Minibinder substitutions against a bacterial DUF2147 domain-containing protein

This site on a bacterial DUF2147 domain-containing protein posed a mixed chemical problem. A loop rich in leucine, isoleucine and phenylalanine lay beside strands bearing arginines and a loop bearing aspartates, so a binder had to cover greasy surface while accommodating charged groups that are costly to take out of water.

Target sequence: MTMCAVGVRAQRTSPAGFWQTLSDSTGKPSAIVEIFESGGRFHGRIVQLLEDEPGSVCTQCTGARKGEPLVGMVFLTGLSADGDEFTGGEILDPDDGRTYRARIKLTDGGDKLKVRGFLGLSIFGRTQTWLRSK

Starting minibinder, 83 residues: SEEEELRRLLAFMERLQEFLKENYPDFDYENAGDPMPDPAETAGMSEVQFRLYVFRRIYARLARRYGSDERYREHVEEEARRQ

Here is the predicted structure of the unmutated complex.
């Protein structure tokens, strides 16, 4: 493989960057998300919608988030490094407007991200895989 | 209150999860929350109401799958008396 991969090891140890989410129903890319570090923690915002209208809003959200545009929304918050995972975060699901506890883990050499959402116990949880974009 | 009820239910479900992991090799704790309720079914619920609904729904599903097994019933009966 070419030498252009040498600096990539640092990139593959951080969740920061751009990720494609996958639709649960179709298995196809549904959005582009940027994970970024701020205040010593990692957060995620929706950058682009791939299946829905760009002006889509969170109709199921309540309170201050009711009607919030999906593009630009910081829906993943507060993750901190915890061994080989990032834990202690929260993730909002725009489909039901609910917030779940979140943890994430880099896999496949940093090219994939396992994203798990749960309601305080791992018994009510599910795991999605996001694909590093570009 | 609903908050106190939720706290008791969560403690019960946490111990049930540990019991199932220890005693039932087929227990899929990674996905025990699937299928999720339809968003329309839970629309309008408060956060506490939603959590109560979801965990009771999970409990009912576990009872359907494991409730004929004596080990499961004995554990659940003991935990219910504890609550």
């Amino acid at each position: 493989m070419t030498m252009c991969a040498v600096g990539v090891r640092a990139q593959r140890t951080s969740p920061a960057g751009f990720w494609q989410t996958l639709s649960d129903s179709t298995g196809k890319p549904s959005a582009i998300v940027e994970i970024f570090e701020s205040g010593g923690r990692f957060h995620g915002r929706i950058v682009q919608l791939l299946e829905d209208e760009p002006g889509s809003v969170c109709t199921q959200c309540t309170g201050a988030r009711k009607g919030e545009p999906l593009v630009g929304m910081v829906f993943l918050t507060g993750l901190s490094a915890d061994g080989d995972e990032f834990t202690g975060g929260e993730i909002l699901d725009p489909d039901d407007g609910r917030t779940y506890r979140a943890r994430i883990k880099l896999t496949d050499g940093g090219d994939k991200l396992k994203v798990r959402g749960f309601l305080g116990l791992s018994i009510f949880g599910r795991t999605q895989t996001w694909l590093r974009s570009k | 209150s609903e908050e106190e009820e939720l706290r008791r239910l969560l403690a019960f479900m946490e111990r049930l999860q540990e019991f199932l992991k220890e005693n039932y090799p087929d227990f899929d704790y990674e996905n025990a929350g699937d299928p999720m309720p339809d968003p329309a079914e839970t629309a309008g619920m408060s956060e506490v109401q939603f959590r109560l609904y979801v965990f009771r729904r999970i409990y009912a599903r576990l009872a359907r799958r494991y409730g004929s097994d004596e080990r499961y019933r004995e554990h659940v009966e003991e935990e219910a008396r504890r609550q």

The binder met the target with helix 1, helix 2 and the long loop between them. Helix 1 lay against target L121 and I123, the connecting loop ran past target R116, Y100 and D96, and helix 2 faced target R98, L119 and F124. All structures and effects on binding were computed with a model, and none was measured. Each round made one substitution in the parent, meaning the best design up to that point, and was judged against it.

1. F55L, in helix 2, ranked about level with the parent and was not kept. The phenylalanine had rested against target L119 and F124, whereas the smaller leucine made no lasting contact with the target. The contacts did not explain why this loss went unpenalized.

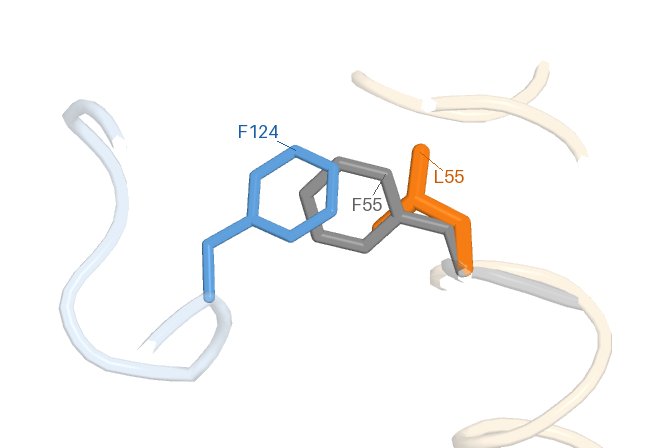
F55L near target F124, with the old binder laid onto the new pose, the old side chain in gray, the new one in orange and the target residue in blue. Dashes in these pictures mark polar contacts in a single prediction; the text goes by what most predictions agree on, which may be fewer bonds.

2. Y29Q, in the binder's loop, left predicted binding essentially unchanged. The tyrosine had only grazed target R116, S122 and I123, and the glutamine settled against target I123. Trading the ring for a flexible, neutral amide seemed to bring neither cost nor benefit, and the parent stayed as it was.

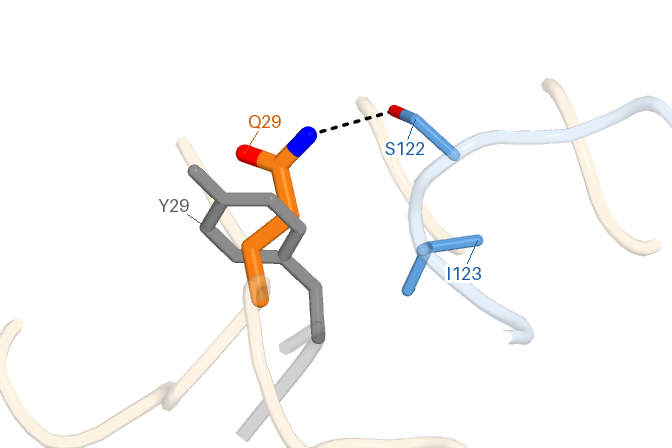
Y29Q shown with target S122 and I123.

3. E47I, in helix 2, was predicted to bind more weakly and was dropped. The glutamate had formed a salt bridge with R98 on a target strand. With isoleucine, the binder could not be placed reliably, so no new contacts could be read. Loss of the charge pair was the likely cause, since a hydrocarbon side chain cannot balance an arginine's charge.

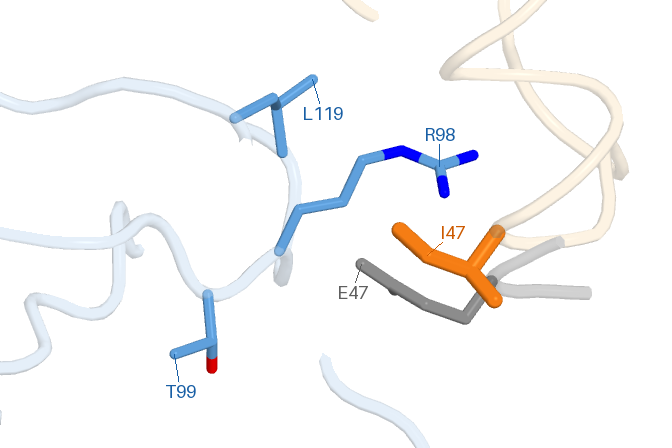
E47I shown with target R98, T99 and L119.

4. E47R ranked lower than the parent, which kept its glutamate. The substitution put a positive charge where the partner of target R98 had been, and the modelled complex was again uncertain. Arginine is long and polar, so the result suggested that polarity alone was not enough and that the sign of the charge mattered.

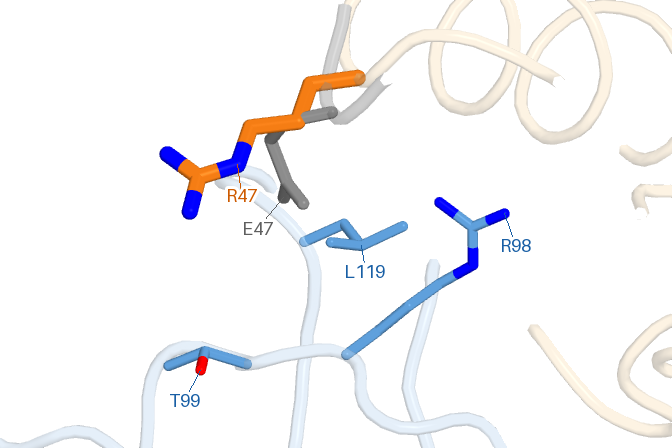
E47R beside target R98, T99 and L119.

5. Y29E was predicted to bind more tightly and became the parent. In place of the tyrosine's glancing contacts, the glutamate made a hydrogen bond to S122, a polar residue within the target's hydrophobic loop. A carboxylate is a stronger acceptor than an amide, which may explain why glutamine had made no difference here. Elsewhere, binder M36 shifted its packing from target Y100 to G125, so the hydrogen bond may not have acted alone.

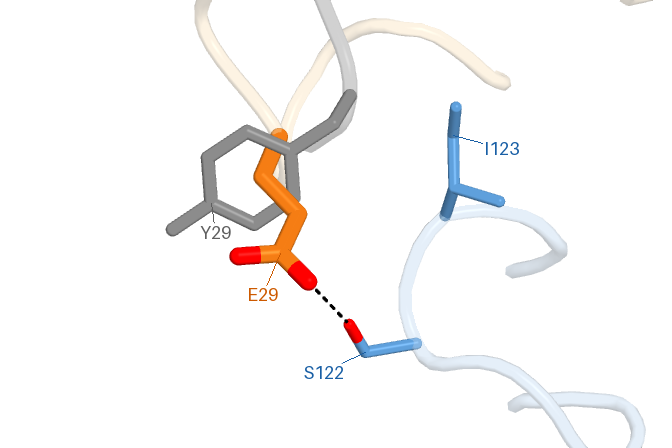
Y29E beside target S122 and I123.

6. E47L, made on the Y29E parent, was expected to reduce affinity sharply and was discarded. Leucine removed the salt bridge to target R98, and no dependable binding arrangement emerged. It is close to glutamate in size, which again pointed to the missing charge. The drop was larger than for isoleucine, but the parents differed, so the two side chains could not be compared directly.

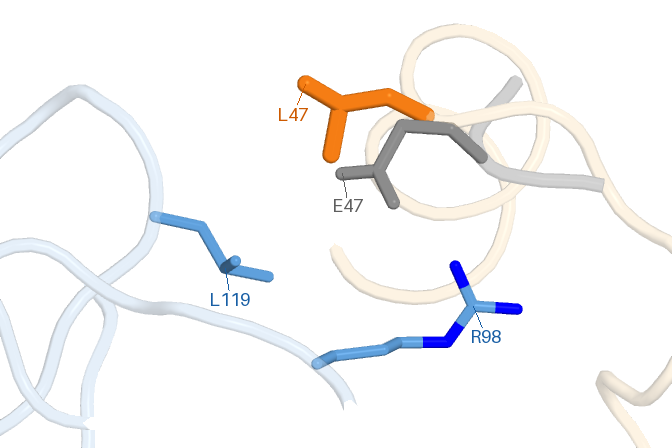
E47L shown with target R98 and L119.

7. E47K ranked far lower and was not carried forward. Lysine replaced the acid that had paired with target R98, and the binder's position became uncertain. Repulsion between like charges may have contributed, but the uncharged replacements had also ranked lower, so the simplest reading of all four was that this position needed its negative charge.

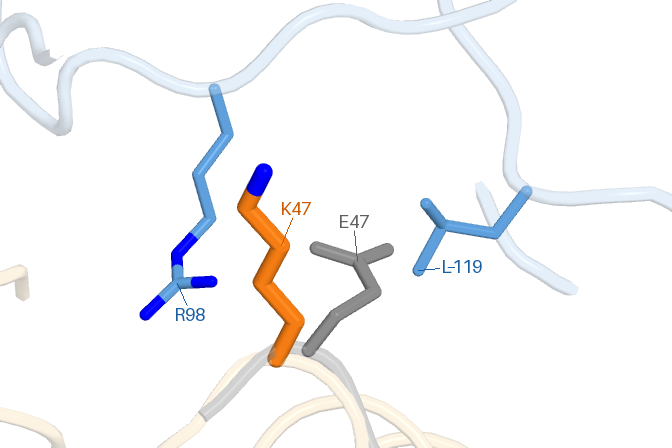
E47K laid onto the parent's pose, with target R98 and L119.

8. V54I, in helix 2, made no appreciable difference to predicted binding, and valine was retained. Both side chains lay against target L119, so the extra carbon found no new partner, while binder M36 lost touch with target G125. Either branched hydrophobic residue appeared adequate for covering the target's leucine.

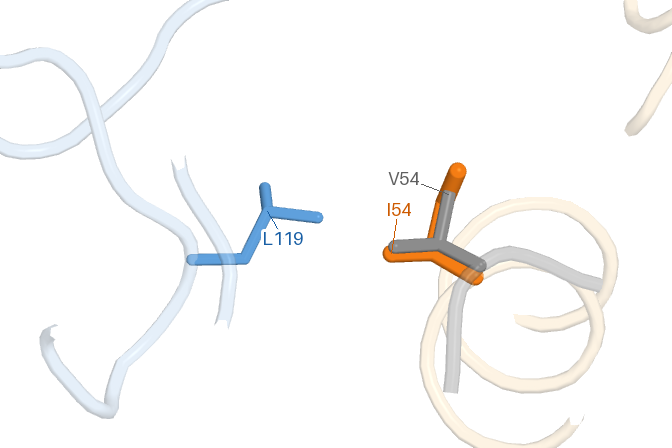
V54I beside target L119.

9. F50E, also in helix 2, was predicted to bind much more weakly and was rejected. The phenylalanine had lain across target R98, Y100 and L119, linking the strands to the hydrophobic loop, and the variant gave no trustworthy pose. Although an acid might seem a natural partner for target R98, it probably could not replace a broad ring that covered the arginine and its hydrophobic neighbors together.

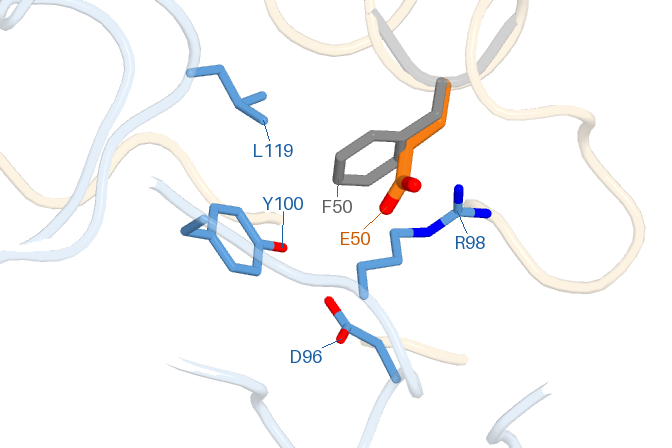
F50E laid onto the parent's pose, with target D96, R98, Y100 and L119.

10. L10F, in helix 1, was expected to enhance affinity and joined Y29E in the parent. Leucine had reached only target L121, whereas phenylalanine spread over target G120, L121 and F124. Glycine leaves the backbone accessible, and a large flat ring plausibly covered this stretch more completely. Binder Q17 also gained a hydrogen bond to the backbone of target I123, a contact seen earlier in the starting design.

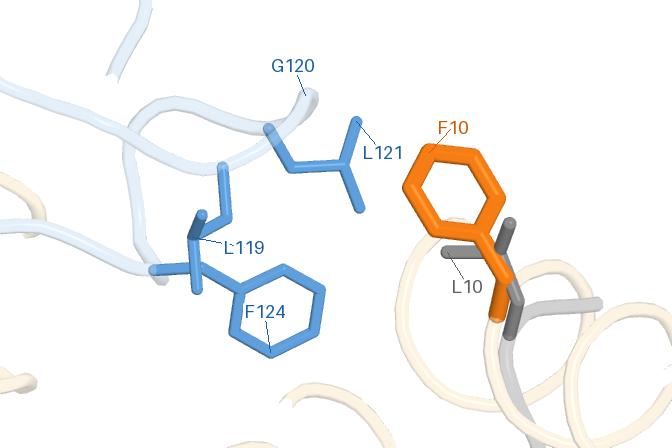
L10F shown with target L119, G120, L121 and F124.

11. With F55Y, the ranking hardly moved, and phenylalanine stayed. The tyrosine kept the contact with target F124 but exchanged packing against target L119 for a hydrogen bond to that residue's backbone. A hydroxyl must give up water to make such a bond, so gain and cost may have cancelled. Together with F55L, this suggested a fairly tolerant position.

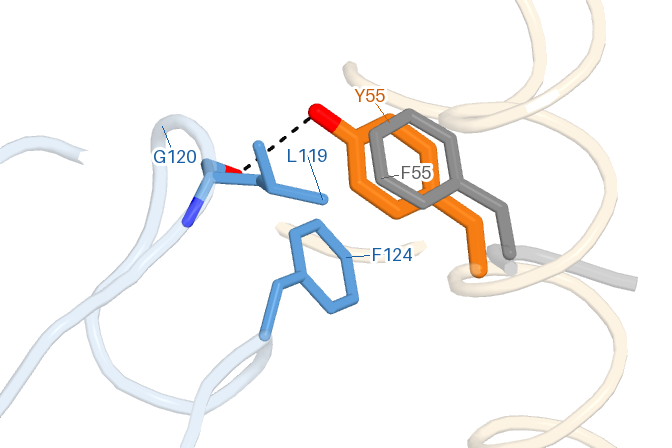
F55Y beside target L119, G120 and F124.

12. P39S, in the binder's loop, was predicted to bind about as well as the parent and was not adopted. Serine sat against target D95 and D96, as proline had. Binder Q17 gained a hydrogen bond to target S122, and the backbone of binder G33 bonded to that of target I123, while binder I58 lost contact with the same isoleucine. Proline's rigidity was apparently dispensable here.

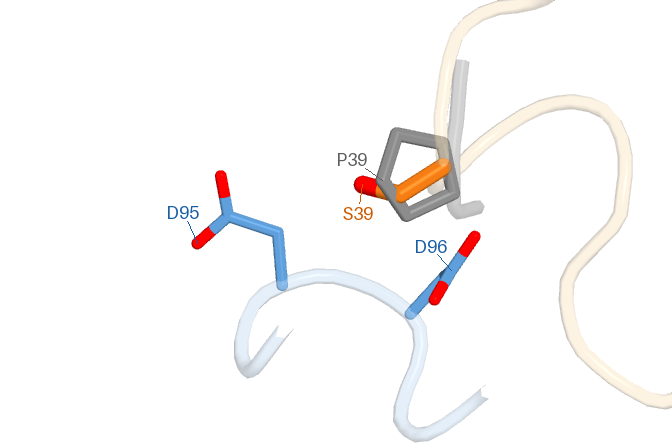
P39S shown with target D95 and D96.

13. I58V, in helix 2, ranked higher and was carried forward with L10F/Y29E. Isoleucine had touched target I123 and F124, and the shorter valine touched only F124. The contacts alone did not account for the improvement, though a smaller side chain may have let the helix sit more comfortably against the target's loop.

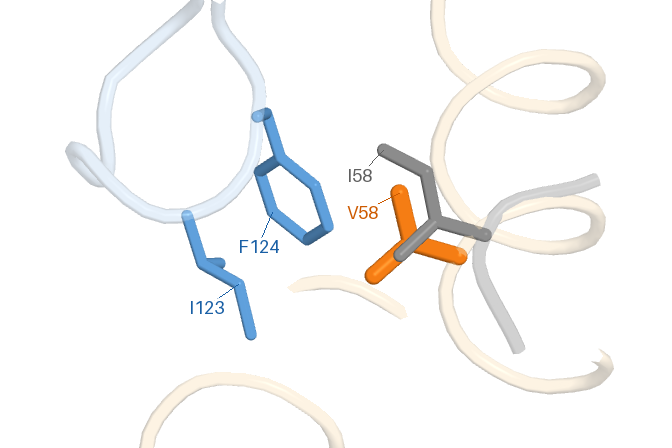
I58V beside target I123 and F124.

14. E14A, in helix 1, had no evident effect on expected affinity, so the parent was unchanged. Glutamate and alanine both leaned on target L121. That contact probably relied on the part of the side chain nearest the backbone, since a carboxylate has little to offer a leucine.

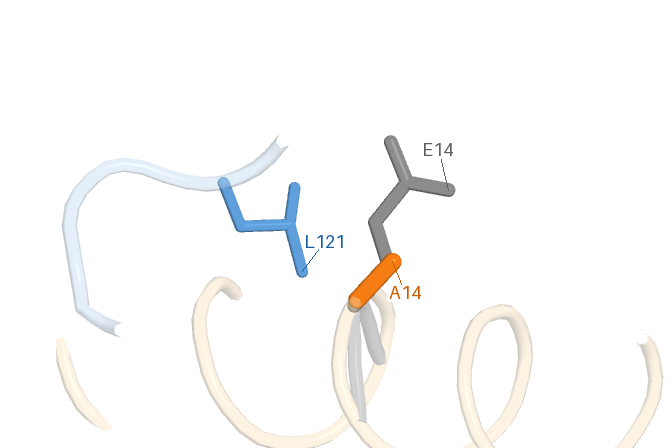
E14A shown with target L121.

15. M36S, in the binder's loop, was expected to reduce affinity and was set aside. Methionine had nestled against target Y100 and G125, while serine merely brushed target R126. Binder E29 gained a backbone hydrogen bond to target R116, but binder E30 lost its salt bridge to target R103. The short polar side chain likely left strand surface uncovered and may have let the binder's loop shift.

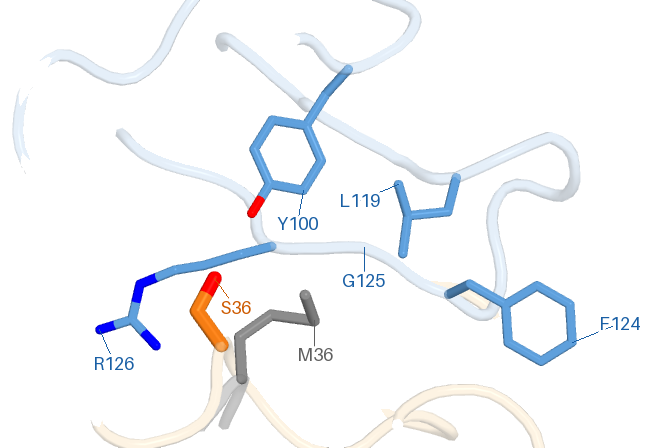
M36S shown with target Y100, L119, F124, G125 and R126.

16. E30D, in the same loop, was predicted to bind more tightly and became the parent. Glutamate had formed salt bridges with target R103 and K114. Aspartate paired with target R103 and R116, kept the packing and backbone hydrogen bond to R116, and gained a hydrogen bond to target S122 as binder E29 lost its own. Because the charge was unchanged, the benefit probably came from where the shorter side chain held its carboxylate.

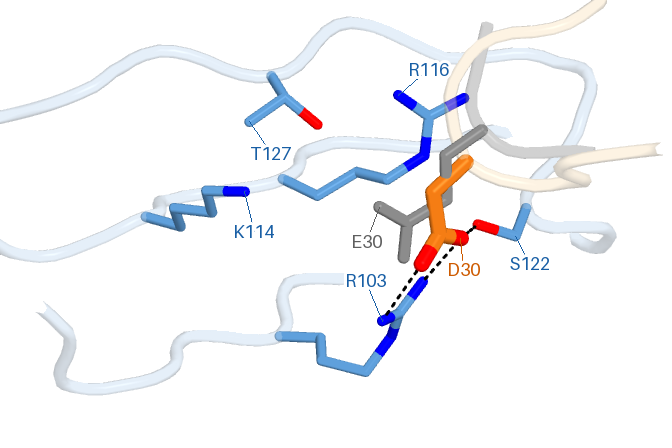
E30D shown with target R103, K114, R116, S122 and T127.

The best design overall was L10F/Y29E/E30D/I58V. It ranked far higher than the start, and its interface was predicted with confidence.

Final sequence: SEEEELRRLFAFMERLQEFLKENYPDFDEDNAGDPMPDPAETAGMSEVQFRLYVFRRVYARLARRYGSDERYREHVEEEARRQ

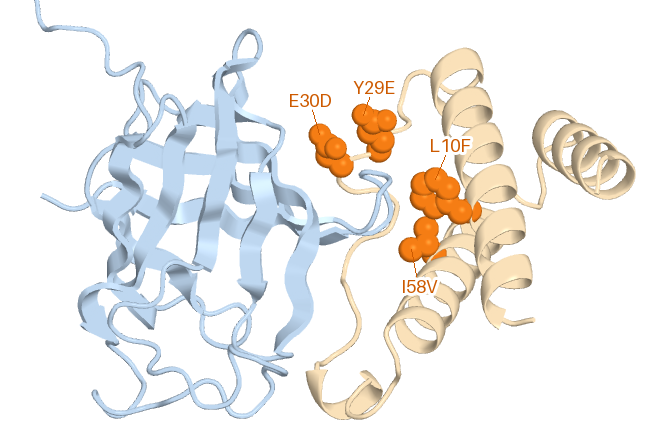
The whole final complex, with the target in pale blue, the binder in pale orange and the side chains of L10F/Y29E/E30D/I58V as orange spheres.

Against the target's hydrophobic loop, the predictions favored nonpolar side chains sized to each position. Phenylalanine outranked leucine at binder position 10, over target G120, L121 and F124, yet valine outranked isoleucine at position 58. Binder F50 and M36 extended the packing onto the strands around target Y100. Binder positions 14, 39, 54 and 55 also touched the target but tolerated the substitutions tried, and an added hydrogen bond did not by itself ensure a higher rank.

Around the target's arginines, the predictions favored well-placed acids: binder E47 opposite target R98, and binder D30 by target R103 and R116. Glutamate was also preferred at binder position 29, which ended up resting on target S122 with its backbone bonded to that of target I123. The substitutions to avoid were a hydrophobic or basic residue at binder position 47, an acid in place of the ring at 50, and a small polar residue in place of the methionine at 36.